Substitutions in an antibody Fv designed against RecO

The starting design was an antibody Fv modelled against a sheet and a neighbouring helix of the DNA repair protein RecO from Candidatus Babeliales. All structures and outcomes here were computed, and none was confirmed by experiment.

Target sequence: MEHFLISHAIVLKNWFPKKNKVTILHEQFGKINLFITEKHEASKLCNGSLIFCDIKKKESSYQCDFLDVYFIPFNPDTYDLYFVHDILKICLNFAPWQIMMQDIFTLILEIYQNLESVTSEQKKIHLLKLFLYLGIFPEDRLLYQIVVQGYRVDIDNIDQILYKALHYCWSSDQI

Starting design: VH: DVQLQESGPGLVKPSQSLSLTCSVTGYSITDNYLWNWIRQFPGNKLEWMGYIRSGGRTGYNPSLKNRVSITRDTSKNQFFLKLNSVTAEDTARYYCTRSKSNDAYWGQGTLVTVSA VL: DIVMTQSQKFMSTSVGDRVSITCKASQNVFFAFAWYQQKPGQSPKLLIYSVSNRYTGVPDRFTGSGSGTDFTLTINNMKSEDLADYFCQQEYSDPWTFGAGTKLELK

Backbone model:
Amino acid sequence: MEHFLISHAIVLKNWFPKKNKVTILHEQFGKINLFITEKHEASKLCNGSLIFCDIKKKESSYQCDFLDVYFIPFNPDTYDLYFVHDILKICLNFAPWQIMMQDIFTLILEIYQNLESVTSEQKKIHLLKLFLYLGIFPEDRLLYQIVVQGYRVDIDNIDQILYKALHYCWSSDQI
Amino acid sequence: DVQLQESGPGLVKPSQSLSLTCSVTGYSITDNYLWNWIRQFPGNKLEWMGYIRSGGRTGYNPSLKNRVSITRDTSKNQFFLKLNSVTAEDTARYYCTRSKSNDAYWGQGTLVTVSA
Amino acid sequence: DIVMTQSQKFMSTSVGDRVSITCKASQNVFFAFAWYQQKPGQSPKLLIYSVSNRYTGVPDRFTGSGSGTDFTLTINNMKSEDLADYFCQQEYSDPWTFGAGTKLELK
């Protein structure tokens, strides 16, 4: 039963008011564009929010009849805003449409639970893991060993790998 | 002011159906909230029974084994609980609530006794 | 079902004390966790939502903390009006479930 078990989502980008849509990473449906019936609720959704939504599929679009916000990862006094924006940008640009990405969804929720205590090195590992799950470095066995298997291999190399991936990610926006 | 008021019979015989009404003032039951039935047993144990959402979809506690149904009448701004085949173990105080993650209003509750 | 365990059913305390009430979930409930307060003869009232956020009108002396499966409600500078039953609740997965409650009593 779709609605009871798996109706949580992460807001990747709220396009309101220029477009009447919100791009979400839905726990069950993957990356989708959502039309929210309650427009005053839609206009207030922060990017990155963890929401609960009741979704009805309607031809080529998804309509939301119920919306609740559980967590907003924006508090500049306690949360690293740039880290959260990187997470959202990676998913917005590289998550496949309408494909369930359970590992990515769970990872983001676990990151959110530890946003106050996440270290700089942990942030790097989390971002690299997102890229790996999205197939950006599919054949880099060293990166897989460091990120997924937890090997302590050359930490200095991680910064260069991550910089290239993030540069690629943010450069895609310009296209 | 938001108010939720439970009403219905306080005494129900075993094997019959329990029917309760929640009358809502101050807000429309079509507003973007969850509209719940929750009961509290002797000894204070709380049990969520189910909800109806603003869009009309329902969710139920599987422990009630499909004995429960929640419906609404939007023209009267009321929602309803029906619990079939009751036993003495269904004796409890029944609350209707309006909730979101950051908000909750509870009615006063109504005591329902299941006894021969 | 997600089981919410409050291991202490009763806690004796004094006015002015710091009190900590704990709740353990049988699995991760992420941010879908709340604390309720219930005084005798009254309905439960929302106290803390989404783990750590105080509901409107709740005094600063109440704080919620925790992550994953282990949650704590802390009352700093306990007052006589805080004598009540306290219930934890999850709403991550159906059915929504409550802890059995912790009754706060005077010594």

Numbering runs sequentially along each chain. The heavy-chain loops lay over target Phe4, Asp54 and the strand from Phe66 to Tyr70. The light-chain loops met target His8, Glu27, Leu50, Tyr70 and Phe71, and the helix bearing Leu109, Tyr112 and Gln113. Each candidate was made from, and compared with, the best design so far, called the parent.

The first candidate changed heavy-chain Gly59 to Val, light-chain Phe30 to Tyr and light-chain Tyr92 to Arg, and predicted binding went up. Tyr92 in CDR-L3 had packed against target His8 and hydrogen-bonded to Glu27. Arginine formed a salt bridge with that glutamate, hydrogen-bonded to His8 and reached Ile6. Tyr30 kept the helix contacts of phenylalanine, and Val59 made no lasting contact. The new charge pair is a plausible cause, though it was not tested alone. This candidate became the parent.

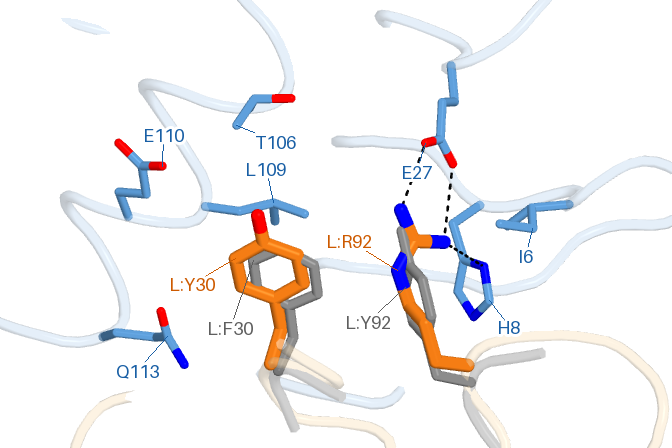
Light-chain Tyr92 to Arg and Phe30 to Tyr, with old side chains in gray, new ones in orange, and target residues including His8, Glu27, Leu109 and Gln113 in blue. Only one of the repeated predictions is pictured each time, with dashes for its possible hydrogen bonds; the text goes by what most predictions agree on, which may be fewer bonds.

With light-chain Phe31 to Tyr, the modelled complex weakened. Both rings sat against target Leu50, Phe71, Tyr112 and Gln113, and the added hydroxyl bonded to the Tyr112 backbone. Elsewhere, light-chain Arg92 lost its bond to target His8. Burying a hydroxyl in this largely hydrophobic site may have cost more than its bond returned. The parent was kept.

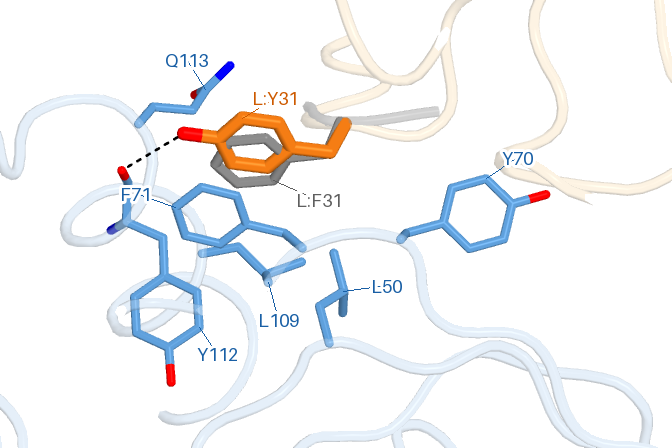
Light-chain Phe31 to Tyr among target Leu50, Phe71, Tyr112 and Gln113.

For light-chain Ala32 to Met, predicted affinity was higher than the parent's. Alanine in CDR-L1 had touched only target Tyr70, whereas methionine also reached His8 and Leu50. The long, flexible, nonpolar side chain probably filled space that alanine had left empty. This single substitution was carried forward.

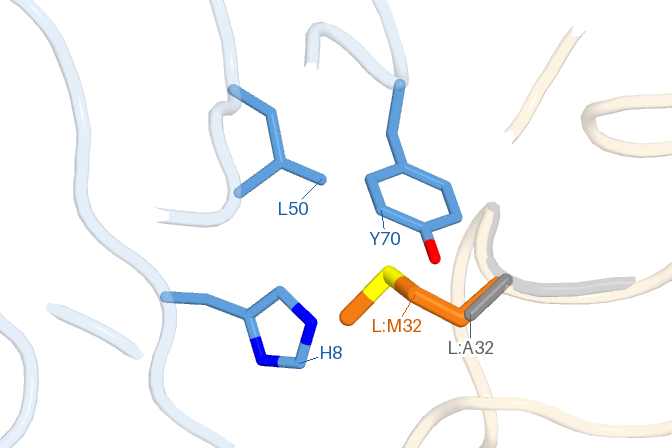
Light-chain Ala32 to Met beside target His8, Leu50 and Tyr70.

The next candidate combined heavy-chain Arg53 to Lys and Val59 to Ala with light-chain Ser50 to Glu and Glu91 to Tyr. Its interaction with the target was predicted to suffer. Lys53 preserved the salt bridge to target Asp54, and Ala59 only grazed Phe4. Light-chain Ser50 and Glu91 had both hydrogen-bonded to target Tyr70, the serine through the target's backbone, but their replacements merely packed against it. Trading those bonds for bulk may explain the decline. The parent stayed.

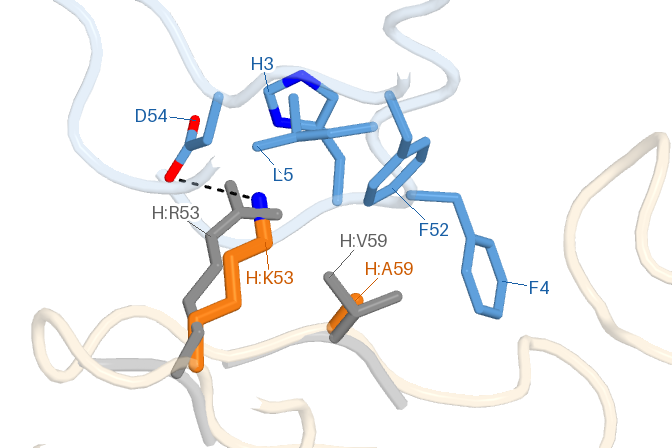
Heavy-chain Arg53 to Lys and Val59 to Ala near target Phe4, Phe52 and Asp54.

After heavy-chain Leu34 to Val, computed engagement of the target was about the same. Either side chain in this CDR-H1 position rested on target Phe66, suggesting that a smaller aliphatic group sufficed. With no clear gain, leucine was retained.

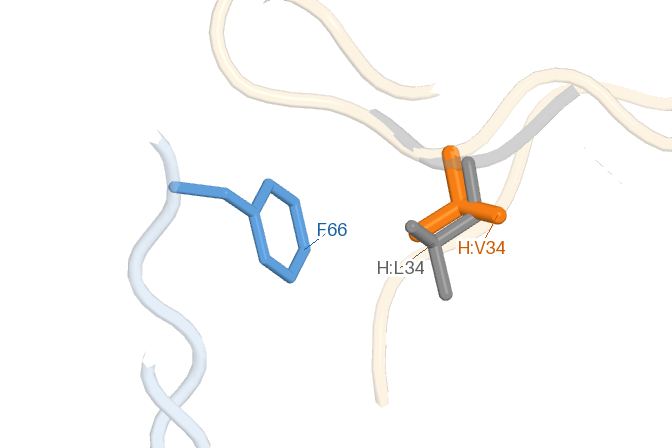
Heavy-chain Leu34 to Val next to target Phe66.

A candidate with heavy-chain Ser54 to Ala, Arg57 to Glu and Ser101 to Arg, plus light-chain Ser50 to Tyr, was predicted to bind far less avidly than the parent. Glu57 gave up the salt bridge to target Asp54, pairing with Lys56 but lying close to the like-charged Asp65. Arg101 in CDR-H3 kept a backbone bond to target Asp68 but lost serine's other bonds to Asp68 and Val69. Ala54 and light-chain Tyr50 also dropped bonds to the target backbone. With so much polar pairing disturbed, no one substitution could be blamed, and none was kept.

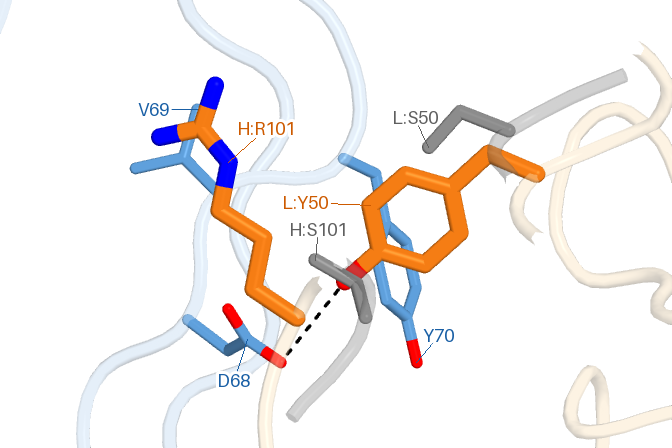
Heavy-chain Ser101 to Arg and light-chain Ser50 to Tyr along target Asp68, Val69 and Tyr70.

When heavy-chain Arg57 to Ser was combined with light-chain Tyr30 to His and Met32 to Ile, predicted binding fell sharply. Ser57 lost arginine's contacts with target Phe4 and Asp54. His30 still touched target Leu109 but not Gln113, and the shorter, branched Ile32 no longer reached Leu50. Each replacement had less reach, which probably loosened the hold of both chains. The parent was unchanged.

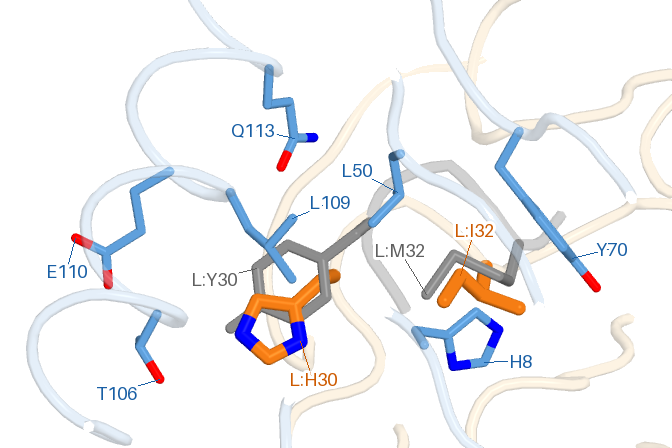
Light-chain Tyr30 to His and Met32 to Ile near target His8, Leu50, Tyr70, Leu109 and Gln113.

With the light-chain substitutions Phe31 to Leu, Tyr55 to His, Glu91 to Gln and Asp94 to His, the modelled complex strengthened. Leu31 met the same target residues as phenylalanine, so that site did not need a ring. Gln91 kept the hydrogen bond to target Tyr70 and packed against it too. His55 made no lasting contact, and His94 only brushed target Ile6, where aspartate had packed. Elsewhere, heavy-chain Arg57 gained a salt bridge to target Asp65, and light-chain Tyr30 shifted from target Gln113 to Glu110. Removing negative charges facing a surface rich in acids may have helped, but no substitution was isolated. This became the parent.

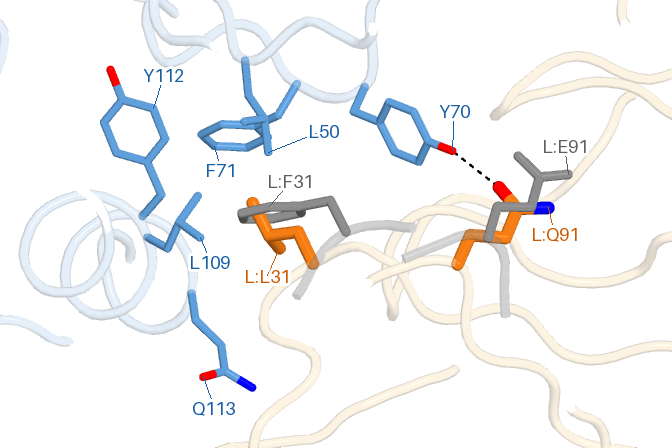
Light-chain Phe31 to Leu and Glu91 to Gln with target Leu50, Tyr70, Phe71, Tyr112 and Gln113.

For light-chain Trp96 to Val, predicted affinity was lower. The CDR-L3 tryptophan had packed against target Phe52, and valine made no stable contact. The large indole was apparently needed to span that gap, and it was retained.

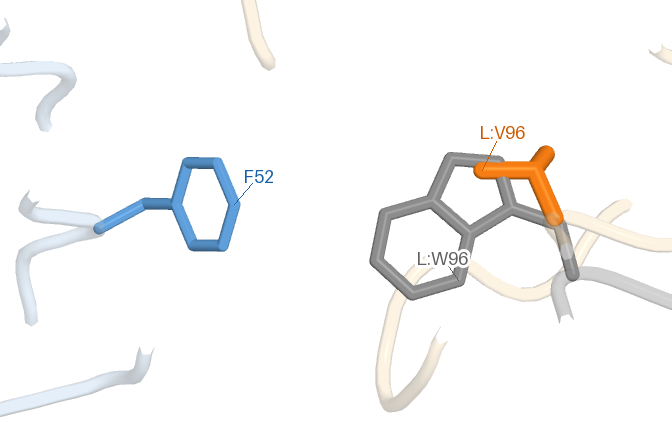
Light-chain Trp96 to Val opposite target Phe52.

Another candidate carried heavy-chain Asn32 to Ile with light-chain Met32 to Pro and Arg92 to Gln. The predicted interaction suffered badly. Heavy-chain Ile32 stayed on target Phe66 but lost asparagine's bond to the Leu67 backbone, and set a nonpolar group against Glu38 and Glu41. Light-chain Pro32 fell short of target Leu50 and Leu109, both of which methionine reached in this parent. Neutral Gln92 lost the salt bridge to target Glu27. Any of these could have contributed, and the candidate was set aside.

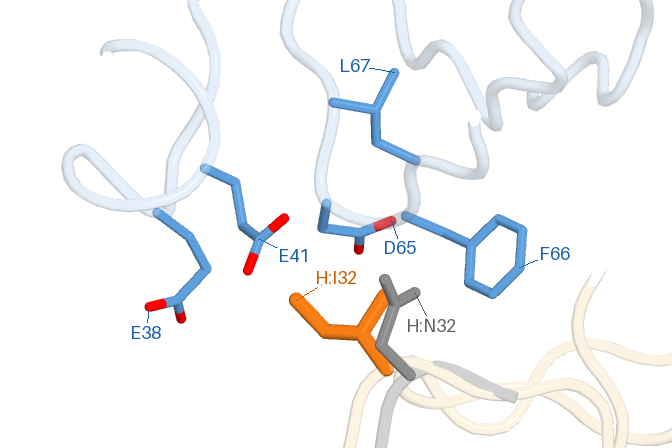
Heavy-chain Asn32 to Ile near target Glu38, Glu41, Phe66 and Leu67.

After heavy-chain Arg57 to Ala and Ser101 to Thr, together with light-chain Tyr30 to Asp, computed engagement waned greatly. Ala57 lost the salt bridges to target Asp54 and Asp65. Thr101 still bonded to target Asp68 but not to the Val69 backbone, perhaps because its methyl group altered the fit. Asp30 kept target Leu109 but lost contact with Glu110, an unsuitable neighbour for an acid. The parent stayed.

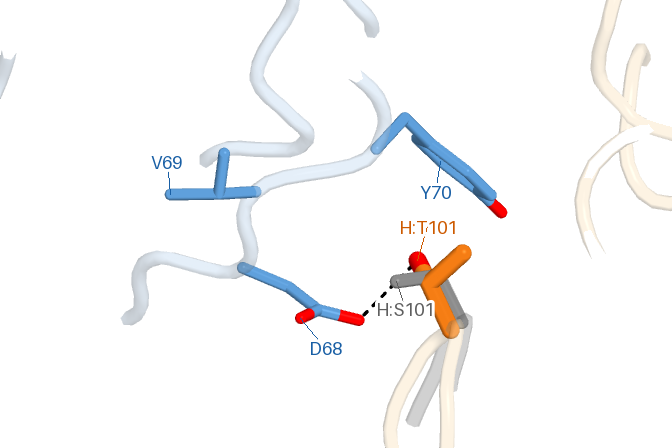
Heavy-chain Ser101 to Thr against target Asp68, Val69 and Tyr70.

The candidate with heavy-chain Ser54 to Asp and Ser101 to Phe and light-chain Tyr30 to Asn and Arg92 to Tyr was expected to bind much less avidly than the parent. Phe101 packed against target Tyr70 but had no hydroxyl for serine's bonds to the strand. Tyr92 reduced the salt bridge with target Glu27 to a neutral hydrogen bond. Asn30 exchanged packing on target Glu110 for a backbone bond to Gln113, and position 54 remained peripheral. The weakened polar anchors were the likeliest cause, and nothing was carried forward.

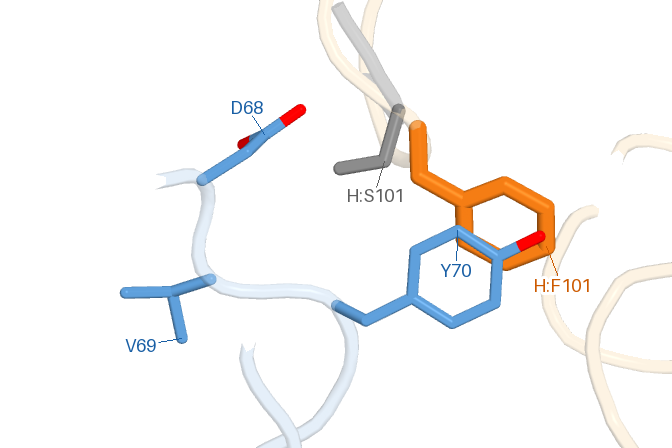
Heavy-chain Ser101 to Phe beside target Asp68, Val69 and Tyr70.

When heavy-chain Leu34 to Ile was paired with light-chain Leu31 to Tyr and Arg92 to Ile, predicted binding dropped steeply. Ile34 kept the contact with target Phe66. Tyr31 again bonded to the target Tyr112 backbone, this time losing Leu50, while Ile92 could not pair with Glu27. Both light-chain changes echoed earlier declines, making them the likelier causes. The parent was kept.

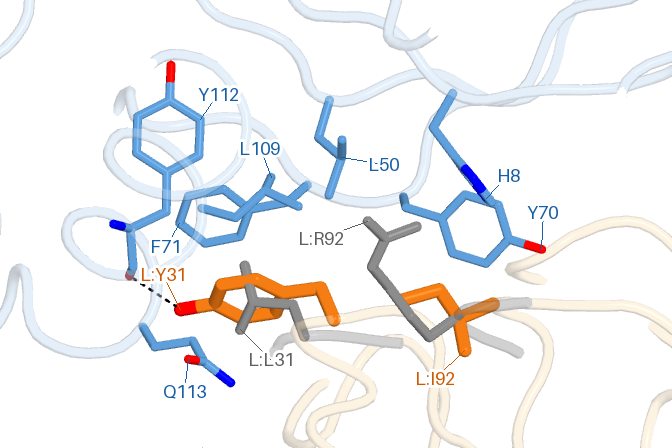
Light-chain Leu31 to Tyr and Arg92 to Ile near target His8, Leu50, Phe71 and Tyr112.

With heavy-chain Arg53 to Lys and Lys100 to Ile, plus light-chain Tyr30 to His and Gln91 to Ile, the modelled complex weakened greatly. Lys53 held the salt bridge to target Asp54 but lost Ile6. Ile100 still packed against target Asp68, now without a complementary charge. His30 lost target Glu110, and Ile91 touched Tyr70 without hydrogen-bonding to it. Nonpolar groups beside polar partners may have been part of the cost. The candidate was dropped.

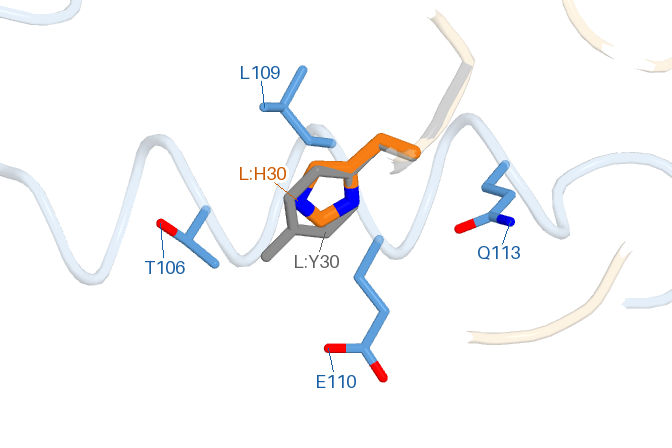
Light-chain Tyr30 to His facing target Thr106, Leu109, Glu110 and Gln113.

For heavy-chain Ser101 to Gly, predicted affinity was lower. The bond from its own backbone to target Asp68 survived, but the side-chain bonds to Asp68 and Val69 and the packing on Tyr70 disappeared. Made alone, this substitution suggested that the serine side chain itself mattered. Serine stayed.

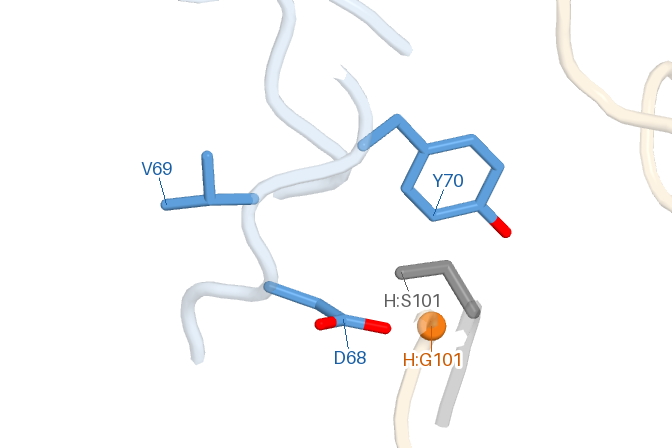
Heavy-chain Ser101 to Gly alongside target Asp68, Val69 and Tyr70.

A candidate combined heavy-chain Arg53 to Lys, Arg57 to Gly and Lys100 to Gly with light-chain Tyr30 to Leu. Its interaction was predicted to suffer severely. Lys53 again kept target Asp54, but Gly57 lost Phe4, Asp54 and Asp65, and Gly100 scarcely met Asp68. Leu30 stayed on target Leu109 and swapped Glu110 for a backbone bond to Gln113. Stripping positive charge from opposite the target's aspartates probably contributed. The parent was retained.

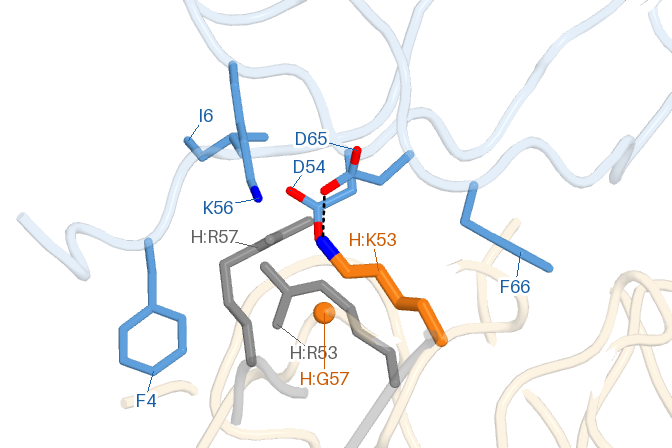
Heavy-chain Arg53 to Lys and Arg57 to Gly near target Phe4, Ile6, Asp54 and Asp65.

The best design overall came from the eighth candidate. It carried heavy-chain Val59 and light-chain Tyr30, Leu31, Met32, His55, Gln91, Arg92 and His94. It was predicted to bind far better than the start, with a confidently modelled interface.

Final design: VH: DVQLQESGPGLVKPSQSLSLTCSVTGYSITDNYLWNWIRQFPGNKLEWMGYIRSGGRTVYNPSLKNRVSITRDTSKNQFFLKLNSVTAEDTARYYCTRSKSNDAYWGQGTLVTVSA VL: DIVMTQSQKFMSTSVGDRVSITCKASQNVYLMFAWYQQKPGQSPKLLIYSVSNRHTGVPDRFTGSGSGTDFTLTINNMKSEDLADYFCQQQRSHPWTFGAGTKLELK

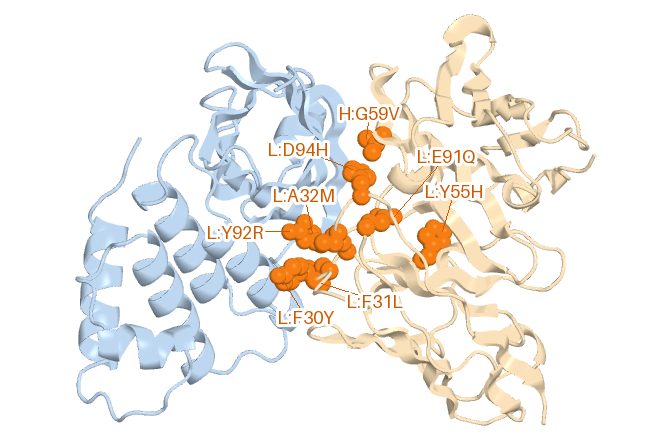
The whole final complex, with the target in pale blue, the binder in pale orange and side chains that differ from the start as orange spheres.

The predictions favored positive charge opposite the target's acids: heavy-chain Arg53 and Arg57 at Asp54 and Asp65, and light-chain Arg92 at Glu27. Every candidate that replaced Arg57 or Arg92 fared far worse, though always with other substitutions present. Along the target strand from Leu67 to Tyr70, they favored compact hydrogen-bonding side chains, most clearly heavy-chain Ser101, with weaker evidence for heavy-chain Asn32 and light-chain Ser50 and Gln91.

For packing, the predictions favored light-chain Met32 reaching target Leu50, light-chain Trp96 on target Phe52, and a hydrophobe such as leucine at light-chain 31, with light-chain Tyr30 against the helix. Heavy-chain 34 accepted leucine or valine. They argued against tyrosine at light-chain 31, shorter side chains at light-chain 32 or 96, acids near the target's carboxylates, and exchanging the hydrogen bonds along the strand for bulk.